The starting design was a 72-residue helical minibinder, modelled with its second and third helices lying across the β-sheet of its target, the bacterial small ribosomal subunit protein bS6.

Target: MGRTPSRKERRDVRRYEGLFILNTAGREEGIKEAIDRITAEITQAGGRVETIQKMDRRSFARVANKKVTSGFYVNFIFEAPPEALAQLRNRFALNEEIFRVMFTLAPPVKAAA

Starting design: SSEEIKRRMRELLRELKRLSDAKFTRLVISFHEDYLEIVKDDPEPDRVMLEQAYGFLKFFYDLVKAEVEAAQ

Folding the sequences together gives this model.
Amino acid sequence: MGRTPSRKERRDVRRYEGLFILNTAGREEGIKEAIDRITAEITQAGGRVETIQKMDRRSFARVANKKVTSGFYVNFIFEAPPEALAQLRNRFALNEEIFRVMFTLAPPVKAAA
Amino acid sequence: SSEEIKRRMRELLRELKRLSDAKFTRLVISFHEDYLEIVKDDPEPDRVMLEQAYGFLKFFYDLVKAEVEAAQ
């Protein structure tokens, strides 16, 4: 058996997307602070943010949620160990700036634009 | 169950495609379809991640449905 190409055995990272709805009461300054805090949490969990895509602001006036009347959608593309996702999910659940978040594996690079 | 949540997500995605073909809506749909493809053969996916994906999709669906109905 010849030697196989080595894998990075120290890190078992995966490339993820995290789609966030930020509740900053519509303030633009609060959006930057929320993004910076999310970035720091990802980094502290052993990940690395690759791309941040500011997507769209949406009014929620037509849905019943008296505490959150609008939100800003942001997509984070990042690398992290799979075990870090549970830690990140728990930390984000305590973050009042995050109304909702979901994670999935990032699509192949060709899908990025 | 996990399978029931997956089924409900597929139903919401089908309805969302029928309600709107807006670019942003298609991006949210694609995001969830990619997730469902990853977990399609996993009988025990991470339950909290699955429930968060469902909640995100359900909220978005309700928002789009309300916007479309208001425009009629």

On helix 2, binder F24 and L27 rested against target M55, while binder F31, H32 and Y35 gathered around target M102. On helix 3, binder F56 and F59 covered a largely hydrophobic patch that included target L19, I21 and F99. Salt bridges joined binder D46 to target R89 and binder E67 to target R58. All structures and binding effects here are model predictions, and experiments might show something different. Each trial altered the template, meaning the best design up to that point.

Trial 1, F59E, was predicted to be deleterious. The binder's phenylalanine had nestled among target I21, F60, V63, F99 and R100, and with glutamate the model found no reliable binding arrangement. Placing a charge on this mostly nonpolar surface was probably costly, even with an arginine nearby.

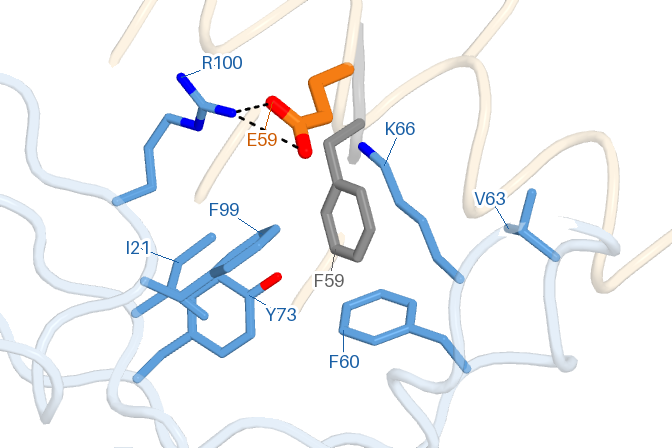
F59E is shown near target I21, F60, V63, F99 and R100, with the old side chain in gray, the new one in orange and target residues in blue. These views use one predicted model apiece and draw its polar contacts as dashes; the text counts only contacts that most of the models share.

In trial 2, A70Y was predicted to be neutral, and the template stayed as it was. Alanine and tyrosine both touched target R62 from the end of helix 3, so the larger ring reached no new partner.

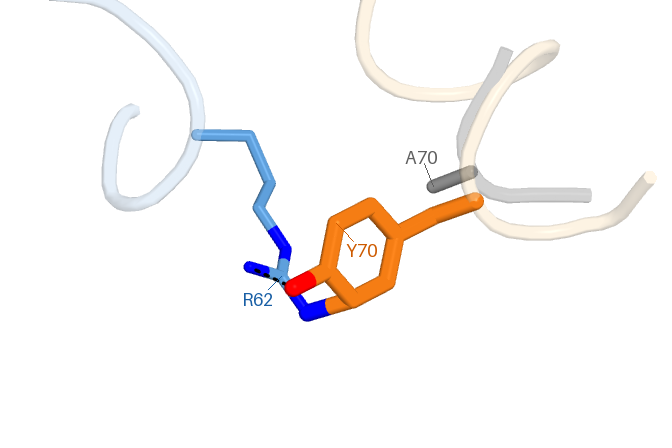
A70Y is shown beside target R62.

Predicted affinity was lower with L27V in trial 3. Binder L27 had leaned on target M55, whereas the valine variant could not be placed with confidence. Valine is shorter and branches at its β-carbon, so it may have reached the methionine less well or destabilized helix 2.

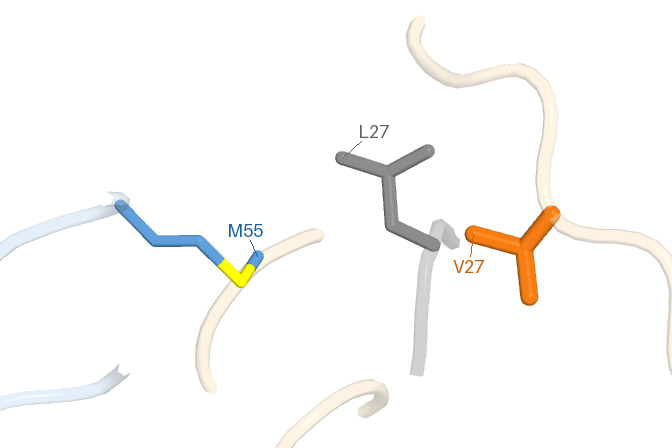
L27V is shown with target M55.

The H32L change of trial 4 made the design less likely to bind, by the model. The histidine had contacted target M102, and no dependable complex emerged with leucine. Leucine ordinarily suits a methionine neighbour, so that contact alone did not explain the result.

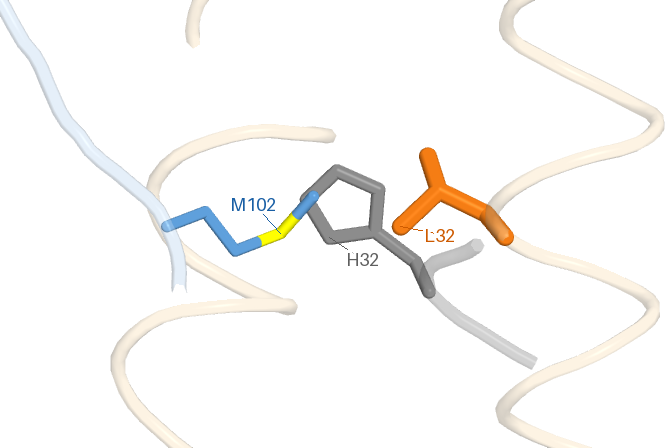
H32L appears next to target M102.

In trial 5, F24W was expected to reduce affinity. Binder F24 had fitted against target M55, D56, R58 and Y73, but tryptophan left the binder's placement uncertain. Its larger ring system may have been too bulky for this site.

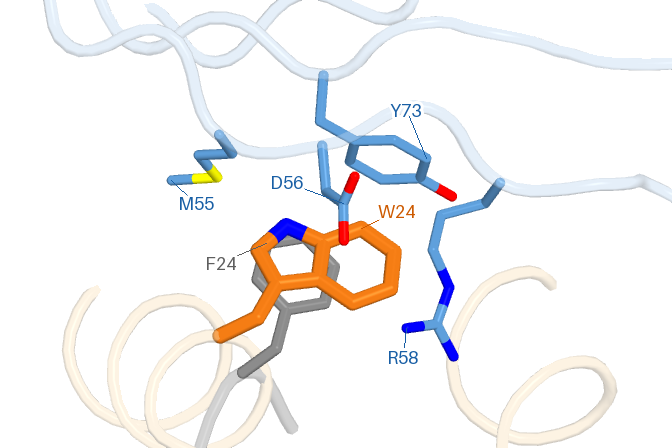
F24W is shown among target M55, D56, R58 and Y73.

Trial 6 combined L27F/F60Y and left predicted affinity about the same, so neither change was kept. Binder F27 retained target M55 and also reached L19 and N75. Binder F60 had sat against target Y73, whereas the tyrosine only grazed that residue and target R58. A gain may have offset a loss, but neither change was tested alone.

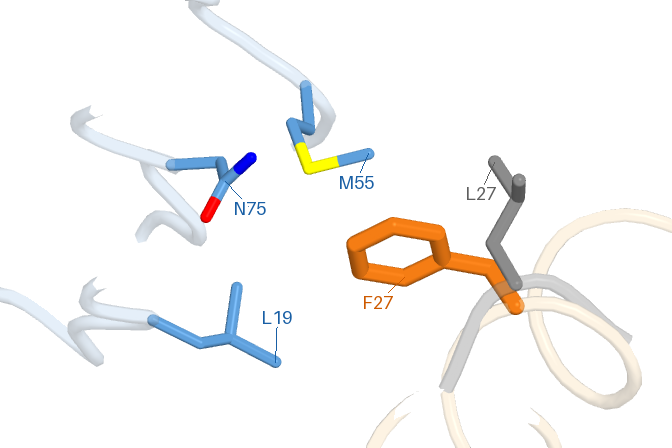
L27F is shown with target L19, M55 and N75.

H32I, in trial 7, was predicted to be deleterious. Where histidine had met target M102, isoleucine, like leucine before it, yielded no trustworthy complex. Together the two results suggested that the histidine's flat shape or polarity mattered.

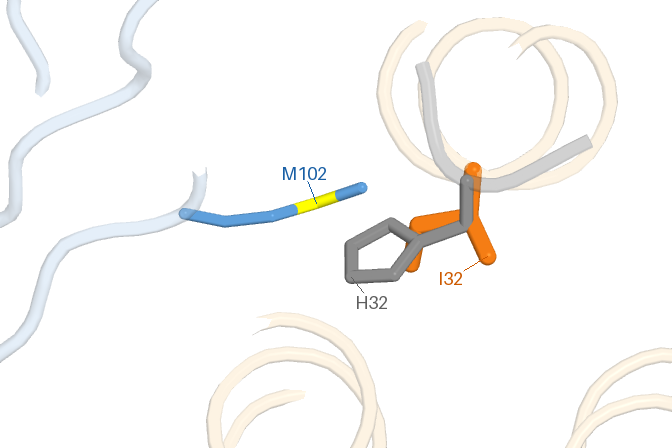
H32I appears beside target M102.

With A53I in trial 8, predicted affinity was lower. The small alanine on helix 3 had touched target M102, and the model could not settle on a placement for the variant. There was probably too little room for a branched side chain.

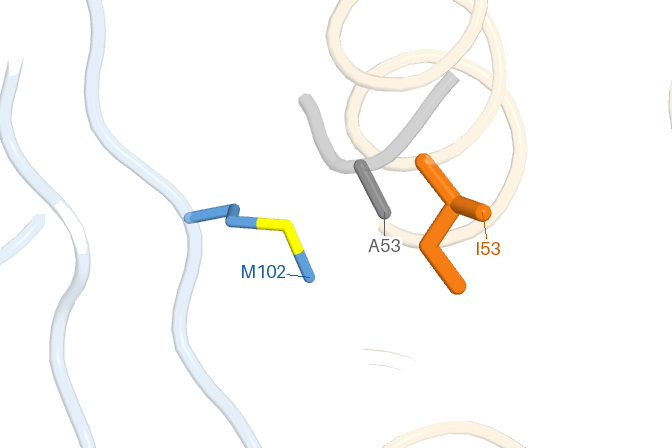
A53I is shown near target M102, with the variant superimposed on the template's pose.

Trial 9 introduced F59G, which was expected to reduce affinity. Glycine removed the ring that had lain against target I21, F60, V63, F99 and R100, and the binding arrangement became uncertain. Since no charge was added this time, lost packing seemed a likely cause, although glycine also tends to weaken helices.

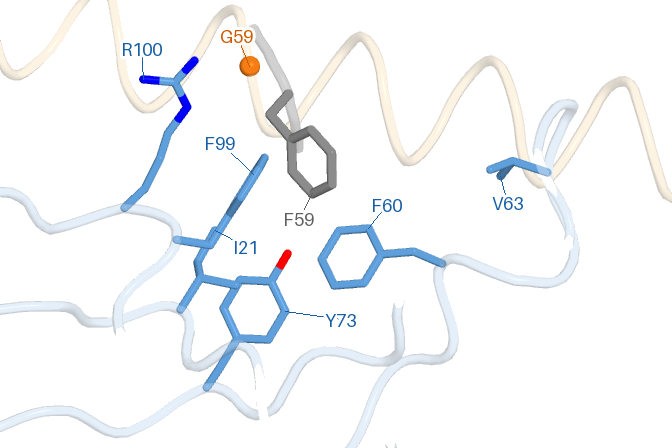
F59G is shown among target I21, F60, V63, F99 and R100.

By the model, the D46E variant of trial 10 was less likely to bind. Binder D46 had formed a salt bridge from its loop to target R89, and glutamate gave no convincing complex. The charge was unchanged, which pointed to side-chain length or loop geometry as a possible cause.

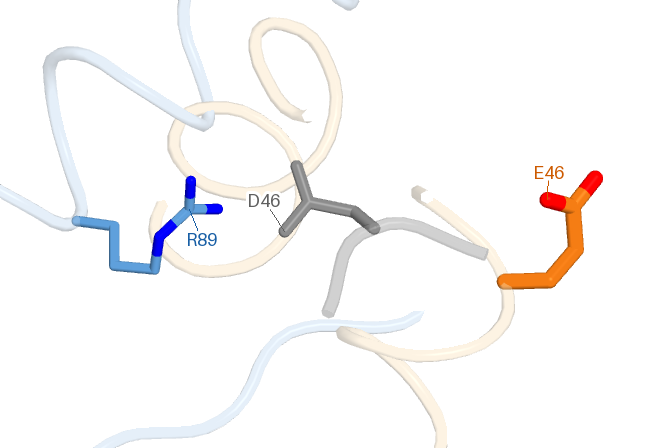
D46E is shown near target R89, with the variant overlaid on the template's pose.

Trial 11, F24L/L27Q, was predicted to be strongly beneficial and became the template. Binder L24 kept target M55, R58 and Y73 but gave up D56, while binder Q27 lay against target M55 as leucine had. Elsewhere, binder Q52 gained a hydrogen bond to target R89, and binder M49, A53 and F59 lost touch with target L85, M102 and V63, respectively. These distant shifts suggested that the binder had settled a little differently on the sheet. Neither change could be credited alone.

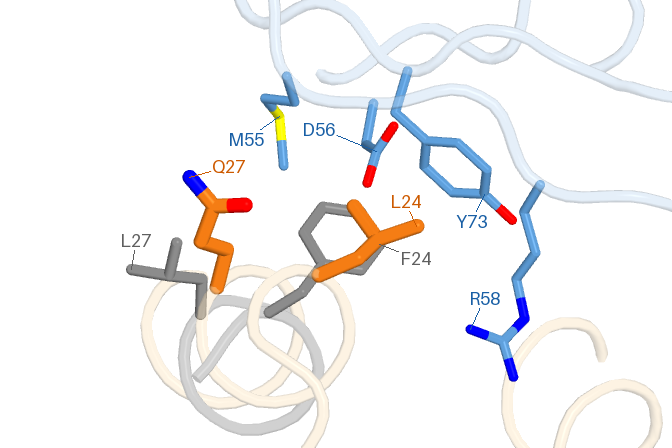
F24L/L27Q is shown with target M55, D56, R58 and Y73.

In trial 12, L63E was expected to enhance affinity greatly, and it was carried forward. The glutamate preserved the leucine's contact with target F60 and added a hydrogen bond to the backbone of target A61. It probably suited this target loop because its methylene groups could lie against the ring while its carboxylate accepted a bond from a backbone amide.

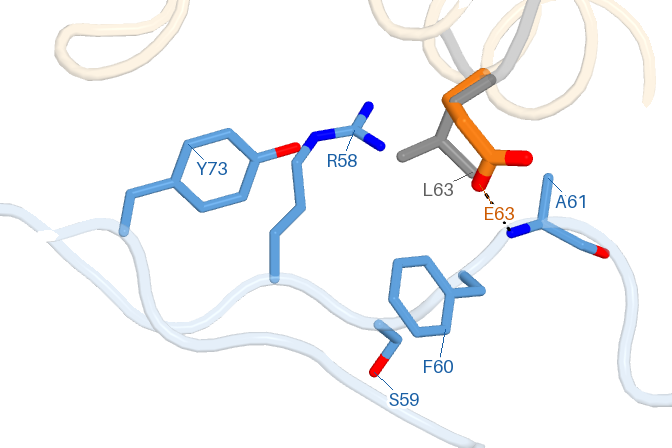
L63E is shown alongside target R58, S59, F60, A61 and Y73.

Predicted affinity was much lower with L24W in trial 13, so leucine stayed. Tryptophan touched the same target residues, M55, R58 and Y73, but binder Q27 lost target M55 and binder I38 lost target P107. Binder D46 regained its salt bridge to target R89, and binder A53 its contact with target M102, without making up the difference. As in trial 5, bulk at position 24 seemed to disturb the wider fit.

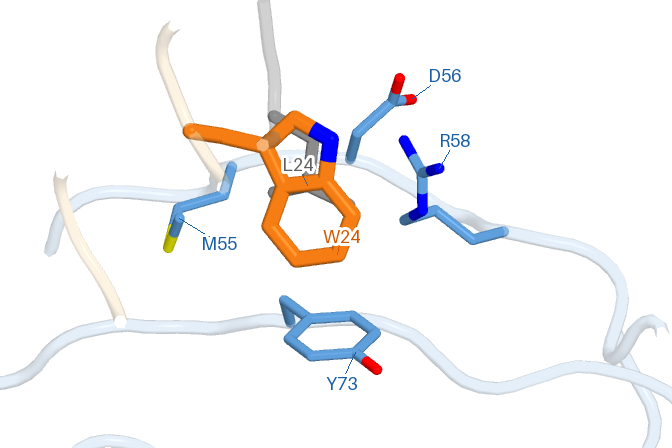
L24W appears among target M55, D56, R58 and Y73.

G55Y, in trial 14, was predicted to be neutral and was not kept. Binder G55 had only brushed target R100, and the tyrosine made no consistent contact with the target. The position appeared to contribute little to the interface.

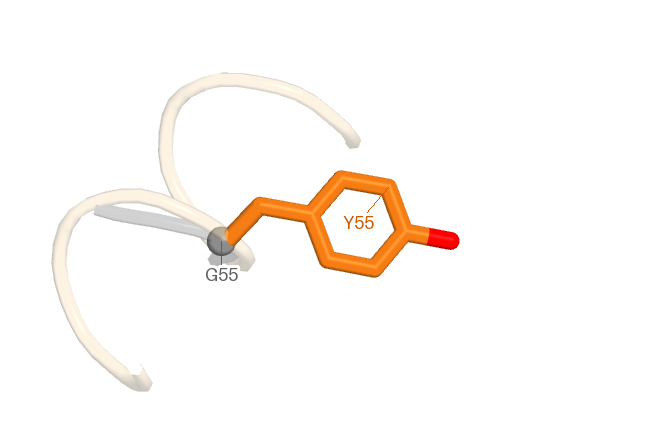
G55Y is shown with no target residue close enough to be drawn.

The F59V change of trial 15 left the design far less likely to bind, by the model. Phenylalanine had engaged target I21, F60, F99 and R100, whereas valine merely skimmed F99 and R100. Binder F56 picked up target V101, but binder I38 and M49 lost target P107 and T104, respectively. Along with the glutamate and glycine variants, this suggested that the site needed a large hydrophobic side chain.

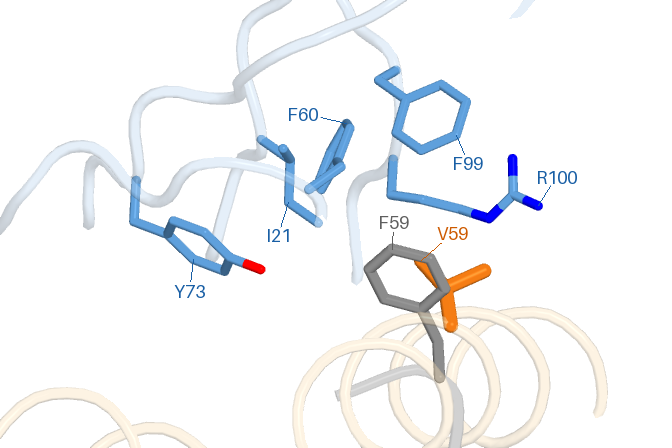
F59V is shown with target I21, F60, Y73, F99 and R100.

In trial 16, F31I was predicted to be beneficial and joined the template. Isoleucine kept the phenylalanine's contacts with target L19 and N75 and dropped those with E17 and M102, while binder D62 gained a contact with target R62. A smaller hydrophobic residue may have let the helices sit more comfortably, though the local contacts did not establish why.

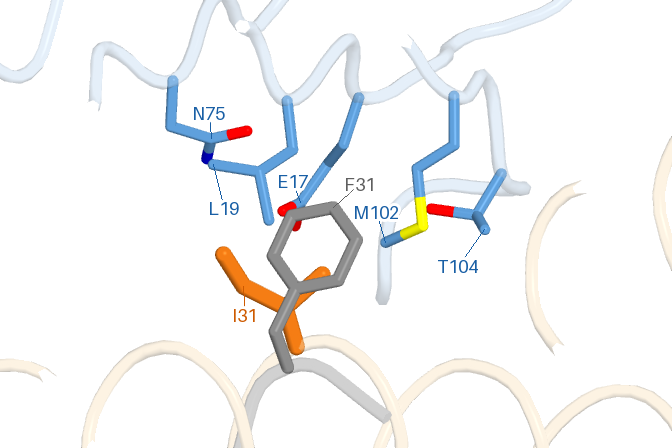
F31I is shown among target E17, L19, N75, M102 and T104.

The best design overall carried F24L/L27Q/F31I/L63E. Its predicted affinity was much higher than that of the starting design, and its interface was modelled with confidence.

Final design: SSEEIKRRMRELLRELKRLSDAKLTRQVISIHEDYLEIVKDDPEPDRVMLEQAYGFLKFFYDEVKAEVEAAQ

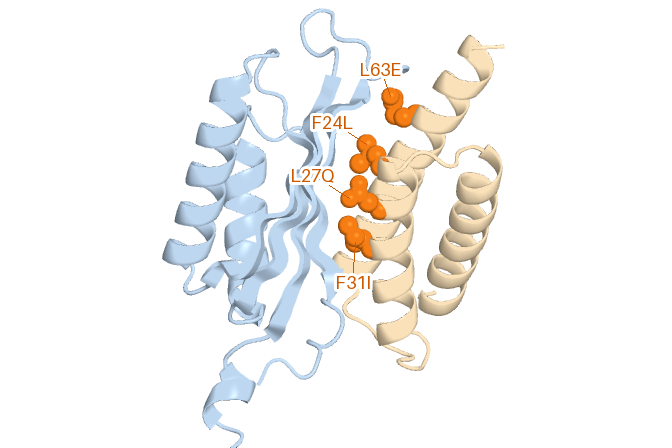
The whole final complex is shown with the target in pale blue, the binder in pale orange and the side chains that differ from the start as orange spheres.

Against bS6, the predictions favored a hydrophobic centre, with binder F56 and F59 covering the surface around target L19, I21 and F99. Every replacement tried for F59 was predicted to be deleterious, while the case for F56 rested on contacts alone. Helix 2 fared best with medium-sized side chains: leucine at 24 paired with glutamine at 27 over target M55, and isoleucine at 31 over target L19 and N75. Near target M102, the model preferred histidine at binder position 32 and a small alanine at 53. Binder Y35, I38 and M49, never varied, covered the target stretch from F103 to P107.

Around that centre, the predictions favored polar partners, above all binder E63, which in the final model hydrogen-bonded to the backbone of target A61 and R62. Binder Q52, D62 and E67 engaged target R89, R62 and R58, respectively, although none was tested directly. The binder changes to avoid, by the model, were tryptophan at 24, valine at 27, leucine or isoleucine at 32, glutamate at 46, isoleucine at 53, and a small or acidic residue at 59. Tyrosine at binder position 55 or 70 brought no predicted gain.